# Exploring the interface between a minibinder and a bacterial AMP-binding protein

The target is a bacterial AMP-binding protein, or possibly one domain of it: TEVDYPKEKTIVDLFLEQVSKTPEAIAVVFEGEELSYKELDNRSNQLGHYLQDQGVEPDDLVGICLDRSLEMLIGILGILKSGGAYVPIDPEYPKDRIDYMLDDAGIRLVLSIETSVDVIANREDLS

The starting minibinder is: SLPSYAQLYKLYMEIKAIMPGLKIRFGPGFFPDDPEEAAQYLKDNGYISEKEKEELIKAIKKLQQ

Predicted complex (target, then binder):
């Protein structure tokens, strides 16, 4: 069957091709901040490996509760590189609402940074 | 492949909804926001055929309803 052969490309595969071709080119721009493909790749690889070490398996849901920033993009790519699927959570929601959403979806692992950590203190944290 | 690019566009628009003003480079330039321009961009840069472009535009429009 042709479905299992490596000739099919994922979103991560497409990203990695660009990293190989133009590592120094600016890959993303947000609110005056920029990251090159190399920087974005390095940061998201580190996160992806970390998530796999924490037990993330293909298609596992991983929450992402970050402010709008290039850190959020690094988080999304890291989750995708781990094989997981990201679930965005608005850090401005009340803690009780966030906790309910996490429990309802069965999400046990949430990416946050220090400024968002206390909102989800009863969940394991990767930041 | 065409499913990969439909998913790429979907992800891009999901991220743009979260982070308005984000620009993502794909290939030699930044990925267009407009669905027809995005499909044309992929065709012009050799990622998809003219027929695949038309199918991608239809797929994208279904996602936007």
């Amino acid at each position: 069957t042709e479905v299992d052969y490596p000739k099919e490309k994922t979103i991560v595969d497409l990203f990695l091709e660009q990293v190989s071709k133009t590592p120094e080119a600016i890959a993303v721009v947000f609110e005056g901040e920029e990251l090159s493909y190399k920087e974005l790749d390095n940061r998201s690889n580190q996160l992806g490996h970390y998530l796999q070490d924490q037990g993330v398996e293909p298609d596992d849901l991983v929450g992402i509760c970050l402010d709008r920033s290039l850190e959020m993009l690094i988080g999304i790519l890291g989750i995708l590189k781990s094989g997981g699927a990201y679930v965005p959570i608005d850090p401005e929601y009340p803690k009780d609402r966030i906790d309910y959403m996490l429990d309802d979806a069965g999400i046990r692992l949430v990416l946050s940074i220090e400024t968002s950590v206390d909102v989800i203190a009863n969940r394991e944290d990767l930041s | 492949s065409l499913p990969s690019y439909a998913q790429l566009y979907k992800l891009y628009m999901e991220i743009k909804a979260i982070m308005p003003g984000l620009k993502i480079r794909f290939g030699p330039g930044f990925f267009p926001d407009d669905p027809e321009e995005a499909a044309q961009y992929l065709k012009d840069n050799g990622y998809i055929s003219e027929k695949e472009k038309e199918e991608l535009i239809k797929a994208i429009k279904k996602l936007q309803q």

All structures and outcomes here are computed rather than measured, and each change in binding reflects how a structure prediction model rates that variant's interface.

## The binder's strand and its flanking loops

The first design makes the replacement I24Y in the binder's strand, and it scores above the starting sequence. Ile24 rests against the target's Val28, and Tyr24 does the same, while the backbone of the binder's Ile18 loses a hydrogen bond to the target's Arg68. The broader aromatic side chain may cover this surface better, though no new contact accounts for the gain. I24Y is carried forward into the baseline, the best design so far, on which each new design is built.

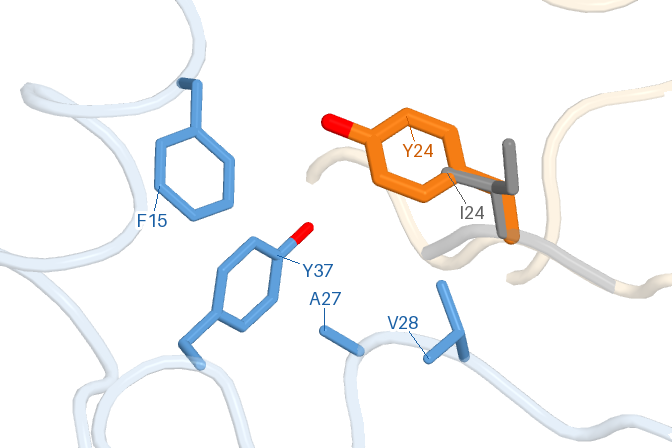
I24Y beside target residues Phe15, Ala27, Val28 and Tyr37, with the old side chain in gray, the new one in orange and the target's residues in blue. Throughout, dashed lines are the polar contacts of just the one model drawn; the description keeps to bonds found in a majority of the models.

With F26V, in the loop after the strand, predicted affinity falls sharply. The binder's Phe26 only grazes the target's Leu14 and Tyr37, and Val26 keeps just the faint contact with Tyr37. The binder's Ile18 even regains its hydrogen bond to Arg68. Such small changes hardly explain the drop, though a short, branched valine may shape the loop less well than an aromatic residue. The baseline keeps Phe26.

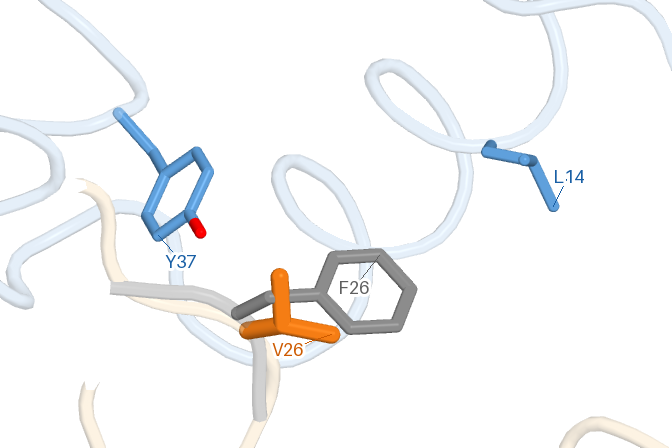
F26V with the target's Leu14 and Tyr37.

M19L/F26Y changes the loops on both sides of the strand and comes out ahead in the prediction. Met19 lies against the target's Phe30, Arg68, Ser69 and Met72, and Leu19, similarly hydrophobic but less flexible, keeps the first three. Tyr26 settles against the target's Gln18, where Phe26 has only glancing contacts with other residues. A ring with a hydroxyl plausibly suits that polar neighbor, but either replacement could be responsible. Both join the baseline.

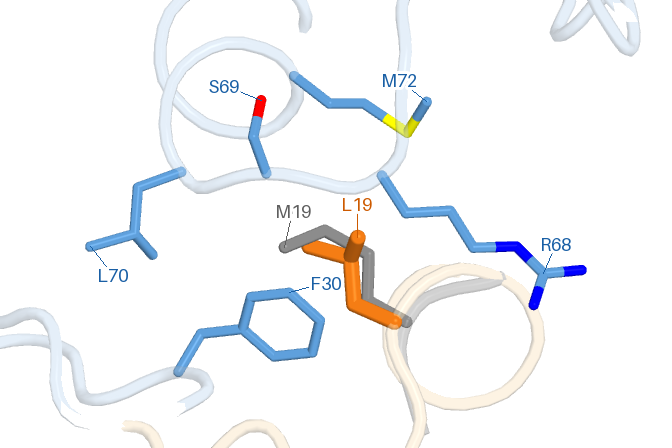
M19L among the target's Phe30, Arg68, Ser69, Leu70 and Met72.

L2E/Q7E/I18Q/R25L alters the binder's first helix and its strand, and is far inferior by the score. In the baseline, Leu2 has no consistent partner, Gln7 touches the target's Ile11, and Ile18 sits against its Met72 and Pro88. Arg25 both contacts and forms hydrogen bonds with the target's Ile26, Ala27 and Tyr37. The variant cannot be placed reliably, so its contacts are unknown. A polar residue at 18 and the loss of arginine at 25 are both reasonable suspects, and none of the replacements is kept.

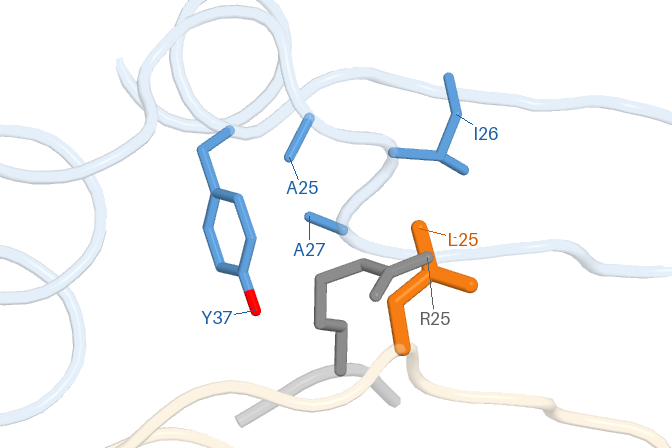
R25L near the target's Ala25, Ile26, Ala27 and Tyr37.

R25N on its own is predicted to weaken binding. Asn25 preserves the hydrogen bonds to the target's Ile26 backbone, Ala27 backbone and Tyr37, but no longer lies against Ile26. Elsewhere, the binder's Tyr26 and Gly27 both let go of the target's Gln18, and Leu19 loses the target's Ser69. Arginine's long side chain seems to offer packing that a short amide cannot, perhaps helping to seat the next loop. Arg25 stays.

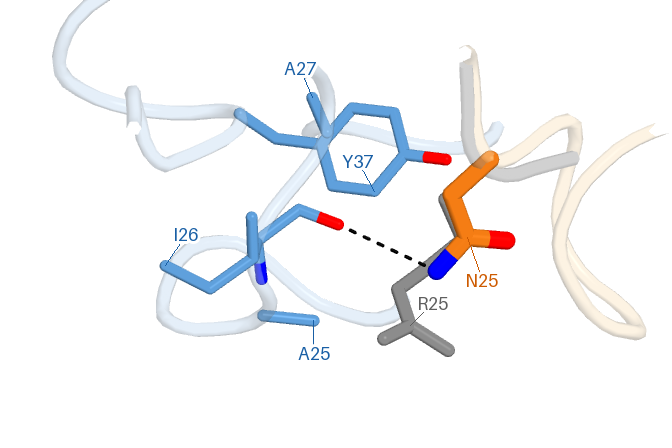
R25N alongside target residues Ala25, Ile26, Ala27 and Tyr37.

The combination Q7L/L11V/L19D/G27N scores far below the baseline and is set aside. No dependable bound arrangement emerges, leaving only the old contacts as clues. The binder's Gln7 and Leu11 both touch the target's Ile11, and Leu11 also reaches Tyr86, which a shorter valine might miss. Aspartate puts a charge where Leu19 meets the target's Phe30, and asparagine may restrict the loop where Gly27's backbone bonds to the target's Gln18. Any of these could contribute.

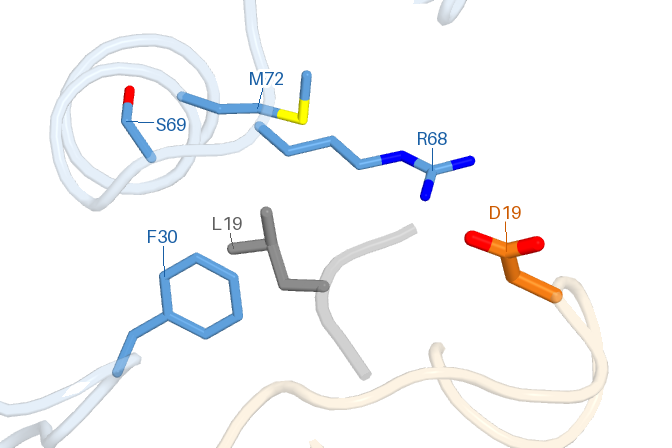
L19D, with the variant laid onto the earlier design's pose, beside the target's Phe30, Arg68, Ser69 and Met72.

## The approach to the strand and the start of the helix

L22A shortens a side chain just before the strand, and predicted affinity falls steeply. Like Leu22, Ala22 touches the target's Phe30, so the differences appear farther away. The binder's Gln7, Leu11 and Ile15 lose contact with the target's Ile11, Tyr86 and Ile76 respectively, while its Pro20 picks up the target's Arg68. In this sequence, leucine's bulk may help position the helix. The baseline is unchanged.

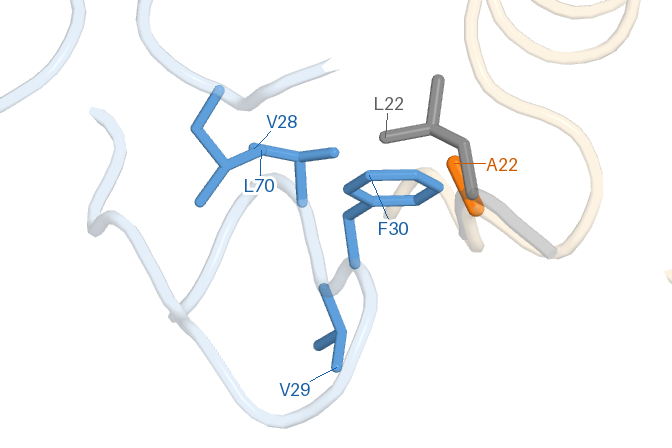
L22A with the target's Val28, Val29, Phe30 and Leu70.

S4V/L22A pairs that alanine with a replacement early in the helix and comes out far behind the baseline in the prediction. Ser4 forms hydrogen bonds with the target's Glu8 and the backbone of Lys9, and touches Lys9 and Leu14. Val4 trades those bonds for wider contact across the target's Lys9, Thr10, Ile11 and Leu14. Ala22 still meets the target's Phe30, and the binder's Ile15 again loses Ile76. The added packing apparently cannot offset the alanine here, and the pair is not adopted.

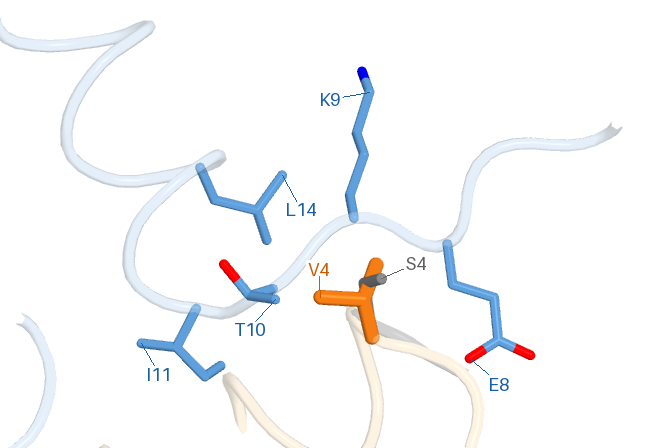
S4V beside the target's Glu8, Lys9, Thr10, Ile11 and Leu14.

## Along the target's strand

The strand replacement K23Q is inferior by the score. Lys23 and Gln23 make the same backbone-to-backbone hydrogen bond with the target's Val29, and the binder's Leu22 gains a contact with the target's Val28. The contacts do not explain the decline, although losing the positive charge could matter. The baseline retains Lys23.

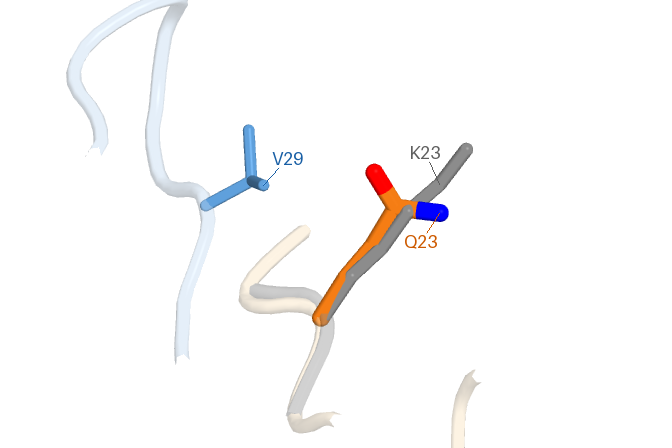
K23Q next to the target's Val29.

L22A/Y24I, which combines the alanine with a return to the original isoleucine, scores below the baseline. In the current baseline, Tyr24 rests on both Val28 and Tyr37 of the target, whereas Ile24 merely brushes Ala27 and Val28. Ala22 keeps the target's Phe30, and the binder's Ile15 loses Ile76. This design is dropped, but its setback is smaller than that of L22A alone, suggesting that the two positions influence each other.

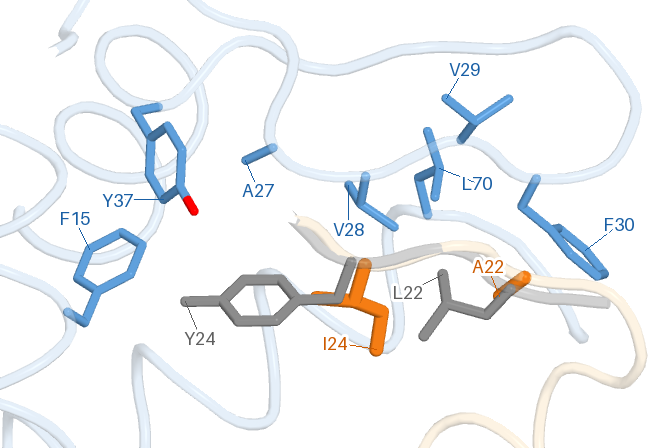
L22A and Y24I with target residues including Ala27, Val28, Phe30 and Tyr37.

F30K, in the binder's loop beyond the strand, is predicted to weaken binding greatly. The binder's own Phe30 covers the target's Val29, and with lysine in its place the model finds no convincing way to dock the binder. Since this is a single replacement, the loss traces to position 30. A flexible, charged side chain is probably a poor substitute for a ring on a hydrophobic valine, so the phenylalanine remains.

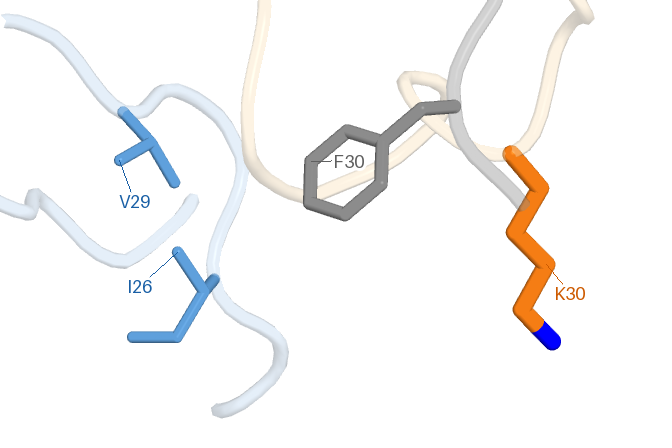
F30K, with the variant overlaid on the earlier design's pose, near the target's Ile26 and Val29.

With K23Q/Y24I, predicted affinity falls a long way. Gln23 maintains the backbone pairing with the target's Val29, and Ile24 still contacts the target's Val28 but lacks tyrosine's reach to Tyr37. That visible loss is modest for so large an effect, so the contacts give only a partial explanation. The baseline stands.

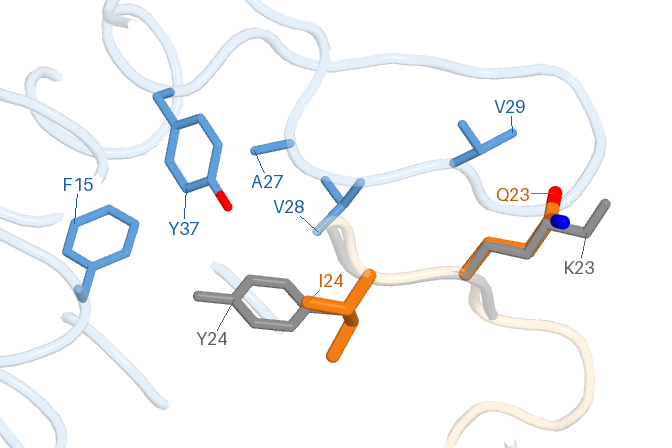
K23Q and Y24I beside the target's Phe15, Ala27, Val28, Val29 and Tyr37.

Y24I alone comes out behind in the prediction. Again Ile24 holds the target's Val28 and gives up Tyr37, and the binder's Ser4 also slips off the target's Leu14. The result agrees with the first design, where the opposite replacement helps, and suggests that the larger ring is useful with these neighbors. Tyr24 stays in the baseline.

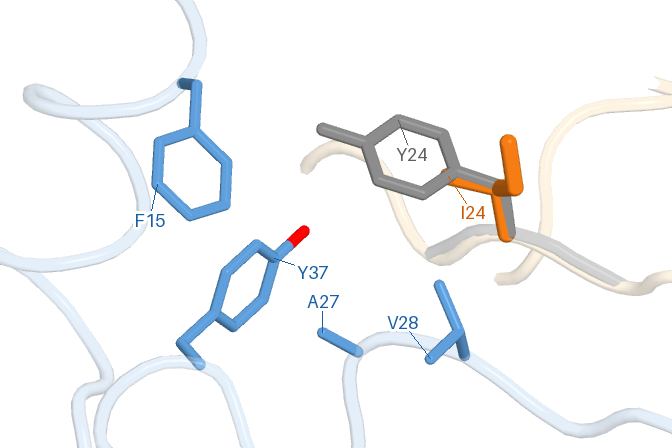
Y24I among target residues Phe15, Ala27, Val28 and Tyr37.

S1E/I15L/L22Y/R25I scores far below the baseline and is discarded. Its placement is too uncertain to show new contacts. In the baseline, Ser1 forms a hydrogen bond with the target's Glu8, which a glutamate might repel. Ile15 fits against the target's Leu73 and Ile76, and Leu22 against its Phe30, where different shapes may fit less well. Isoleucine at 25 also cannot reproduce arginine's side-chain hydrogen bond to the target's Ile26 backbone. These possible costs cannot be separated.

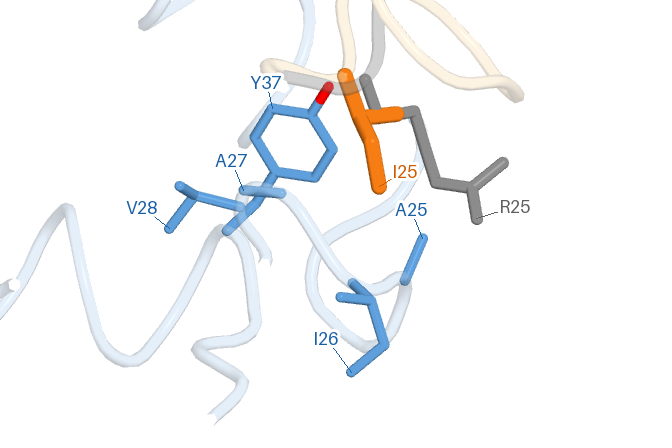
R25I with the target's Ala25, Ile26, Ala27, Val28 and Tyr37.

L22K/K23F/R25E/Y26N rewrites much of the strand and its borders, and it is greatly inferior by the score. This variant also has no trustworthy position on the target. Lysine brings a charge to where Leu22 meets the target's Phe30, and phenylalanine replaces the lysine that pairs with Val29. Glutamate reverses the charge at 25, and asparagine removes the ring lying on the target's Gln18. No single replacement can be blamed, and none is carried forward.

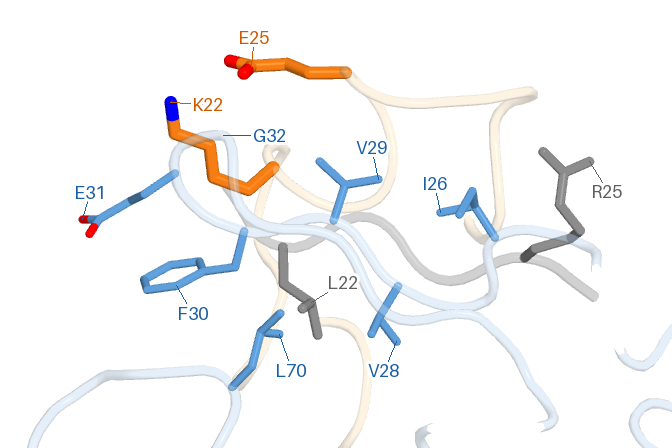
R25E and L22K, with the variant laid onto the earlier design's pose, near target residues including Ile26, Val28, Phe30 and Glu31.

K23G removes a strand side chain altogether, and predicted affinity falls sharply. Lys23 engages the target's Val29 through its backbone, which glycine could do in principle, yet the model can no longer settle on a bound position. Glycine is very flexible and tends to destabilize strands, so a side chain here may be needed to hold the backbone in shape for pairing. The baseline keeps its lysine.

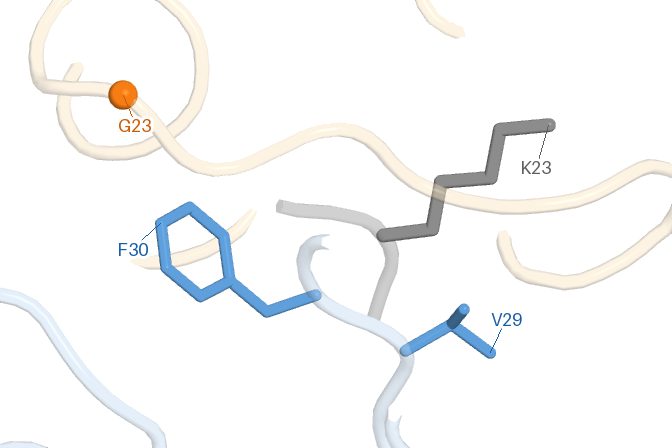
K23G, with the variant overlaid on the earlier design's pose, beside the target's Val29 and Phe30.

## The binder's helix and strand

S4V/L22A/K23Q/Y24I scores above the baseline and replaces it. Val4 exchanges serine's hydrogen bonds for contact with the target's Lys9, Thr10, Ile11 and Leu14. Ala22 keeps the target's Phe30, Gln23 keeps the pairing with Val29, and Ile24 only skims Ala27 and Val28. The target's Ile11 now meets the binder's Leu8 instead of Leu11, while the binder's Ile15 and Arg25 stop resting against the target's Ile76 and Ile26 respectively.

The surprise is that both halves of this design, S4V/L22A and K23Q/Y24I, score far below the same baseline, and L22A, K23Q and Y24I each lose alone. Perhaps the smaller side chains at 22 and 24 allow a slightly different seating that suits Val4. The contacts do not establish that, and the gain belongs to the combination.

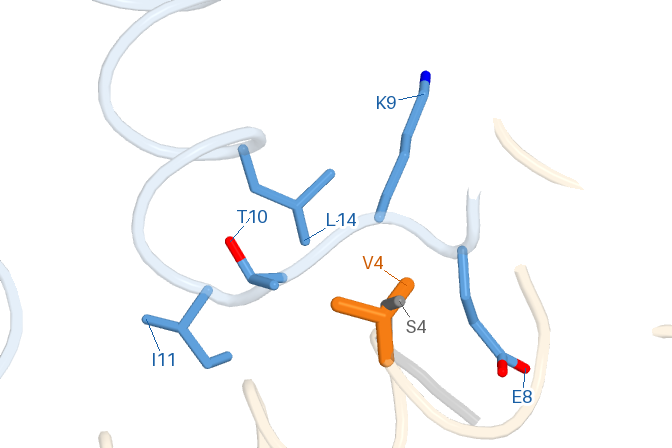
S4V with target residues Glu8, Lys9, Thr10, Ile11 and Leu14.

## The interface as a whole

This last design is the best overall, and its predicted affinity is far above that of the start. Position 24 is back to isoleucine, leaving S4V/M19L/L22A/K23Q/F26Y as the net change.

Its sequence is: SLPVYAQLYKLYMEIKAILPGAQIRYGPGFFPDDPEEAAQYLKDNGYISEKEKEELIKAIKKLQQ

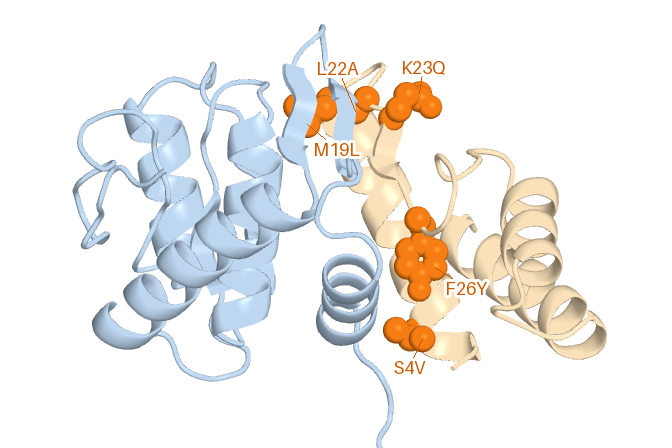
The final complex, with the target in pale blue, the binder in pale orange and the side chains that differ from the start as orange spheres.

The predictions favor a binder that pairs a short strand with the target's Ala27 and Val29, through the backbones of binder positions 25 and 23. Arginine is the preferred residue among those tried at 25, probably because it supplies both a side-chain hydrogen bond and length for packing. Position 23 takes lysine or, with suitable neighbors, glutamine. Around the strand, the favored designs have an aromatic ring at 26 near the target's Leu14 and Gln18, phenylalanine at 30 over the target's Val29, and a hydrophobic residue such as leucine at 19 against the target's Phe30.

The helix supplies a second, mostly hydrophobic surface. In the best design, Val4, Tyr5 and Leu8 gather around the target's Leu14, while Leu11, Ile15 and Ile18 meet its Tyr86, Leu73 and Met72 respectively, and the binder's Glu14 forms a hydrogen bond with Tyr86. None of these positions is changed alone, so their preferences are less certain.

The predictions argue against glycine at 23, asparagine at 25, valine at 26 and lysine at 30, and more tentatively against polar or charged residues at 18, 19 and 22. They also favor choosing positions 4, 22, 23 and 24 as a set: serine, leucine, lysine and tyrosine work together, valine, alanine, glutamine and isoleucine score higher still, and every mixture of the two that is tried scores below both.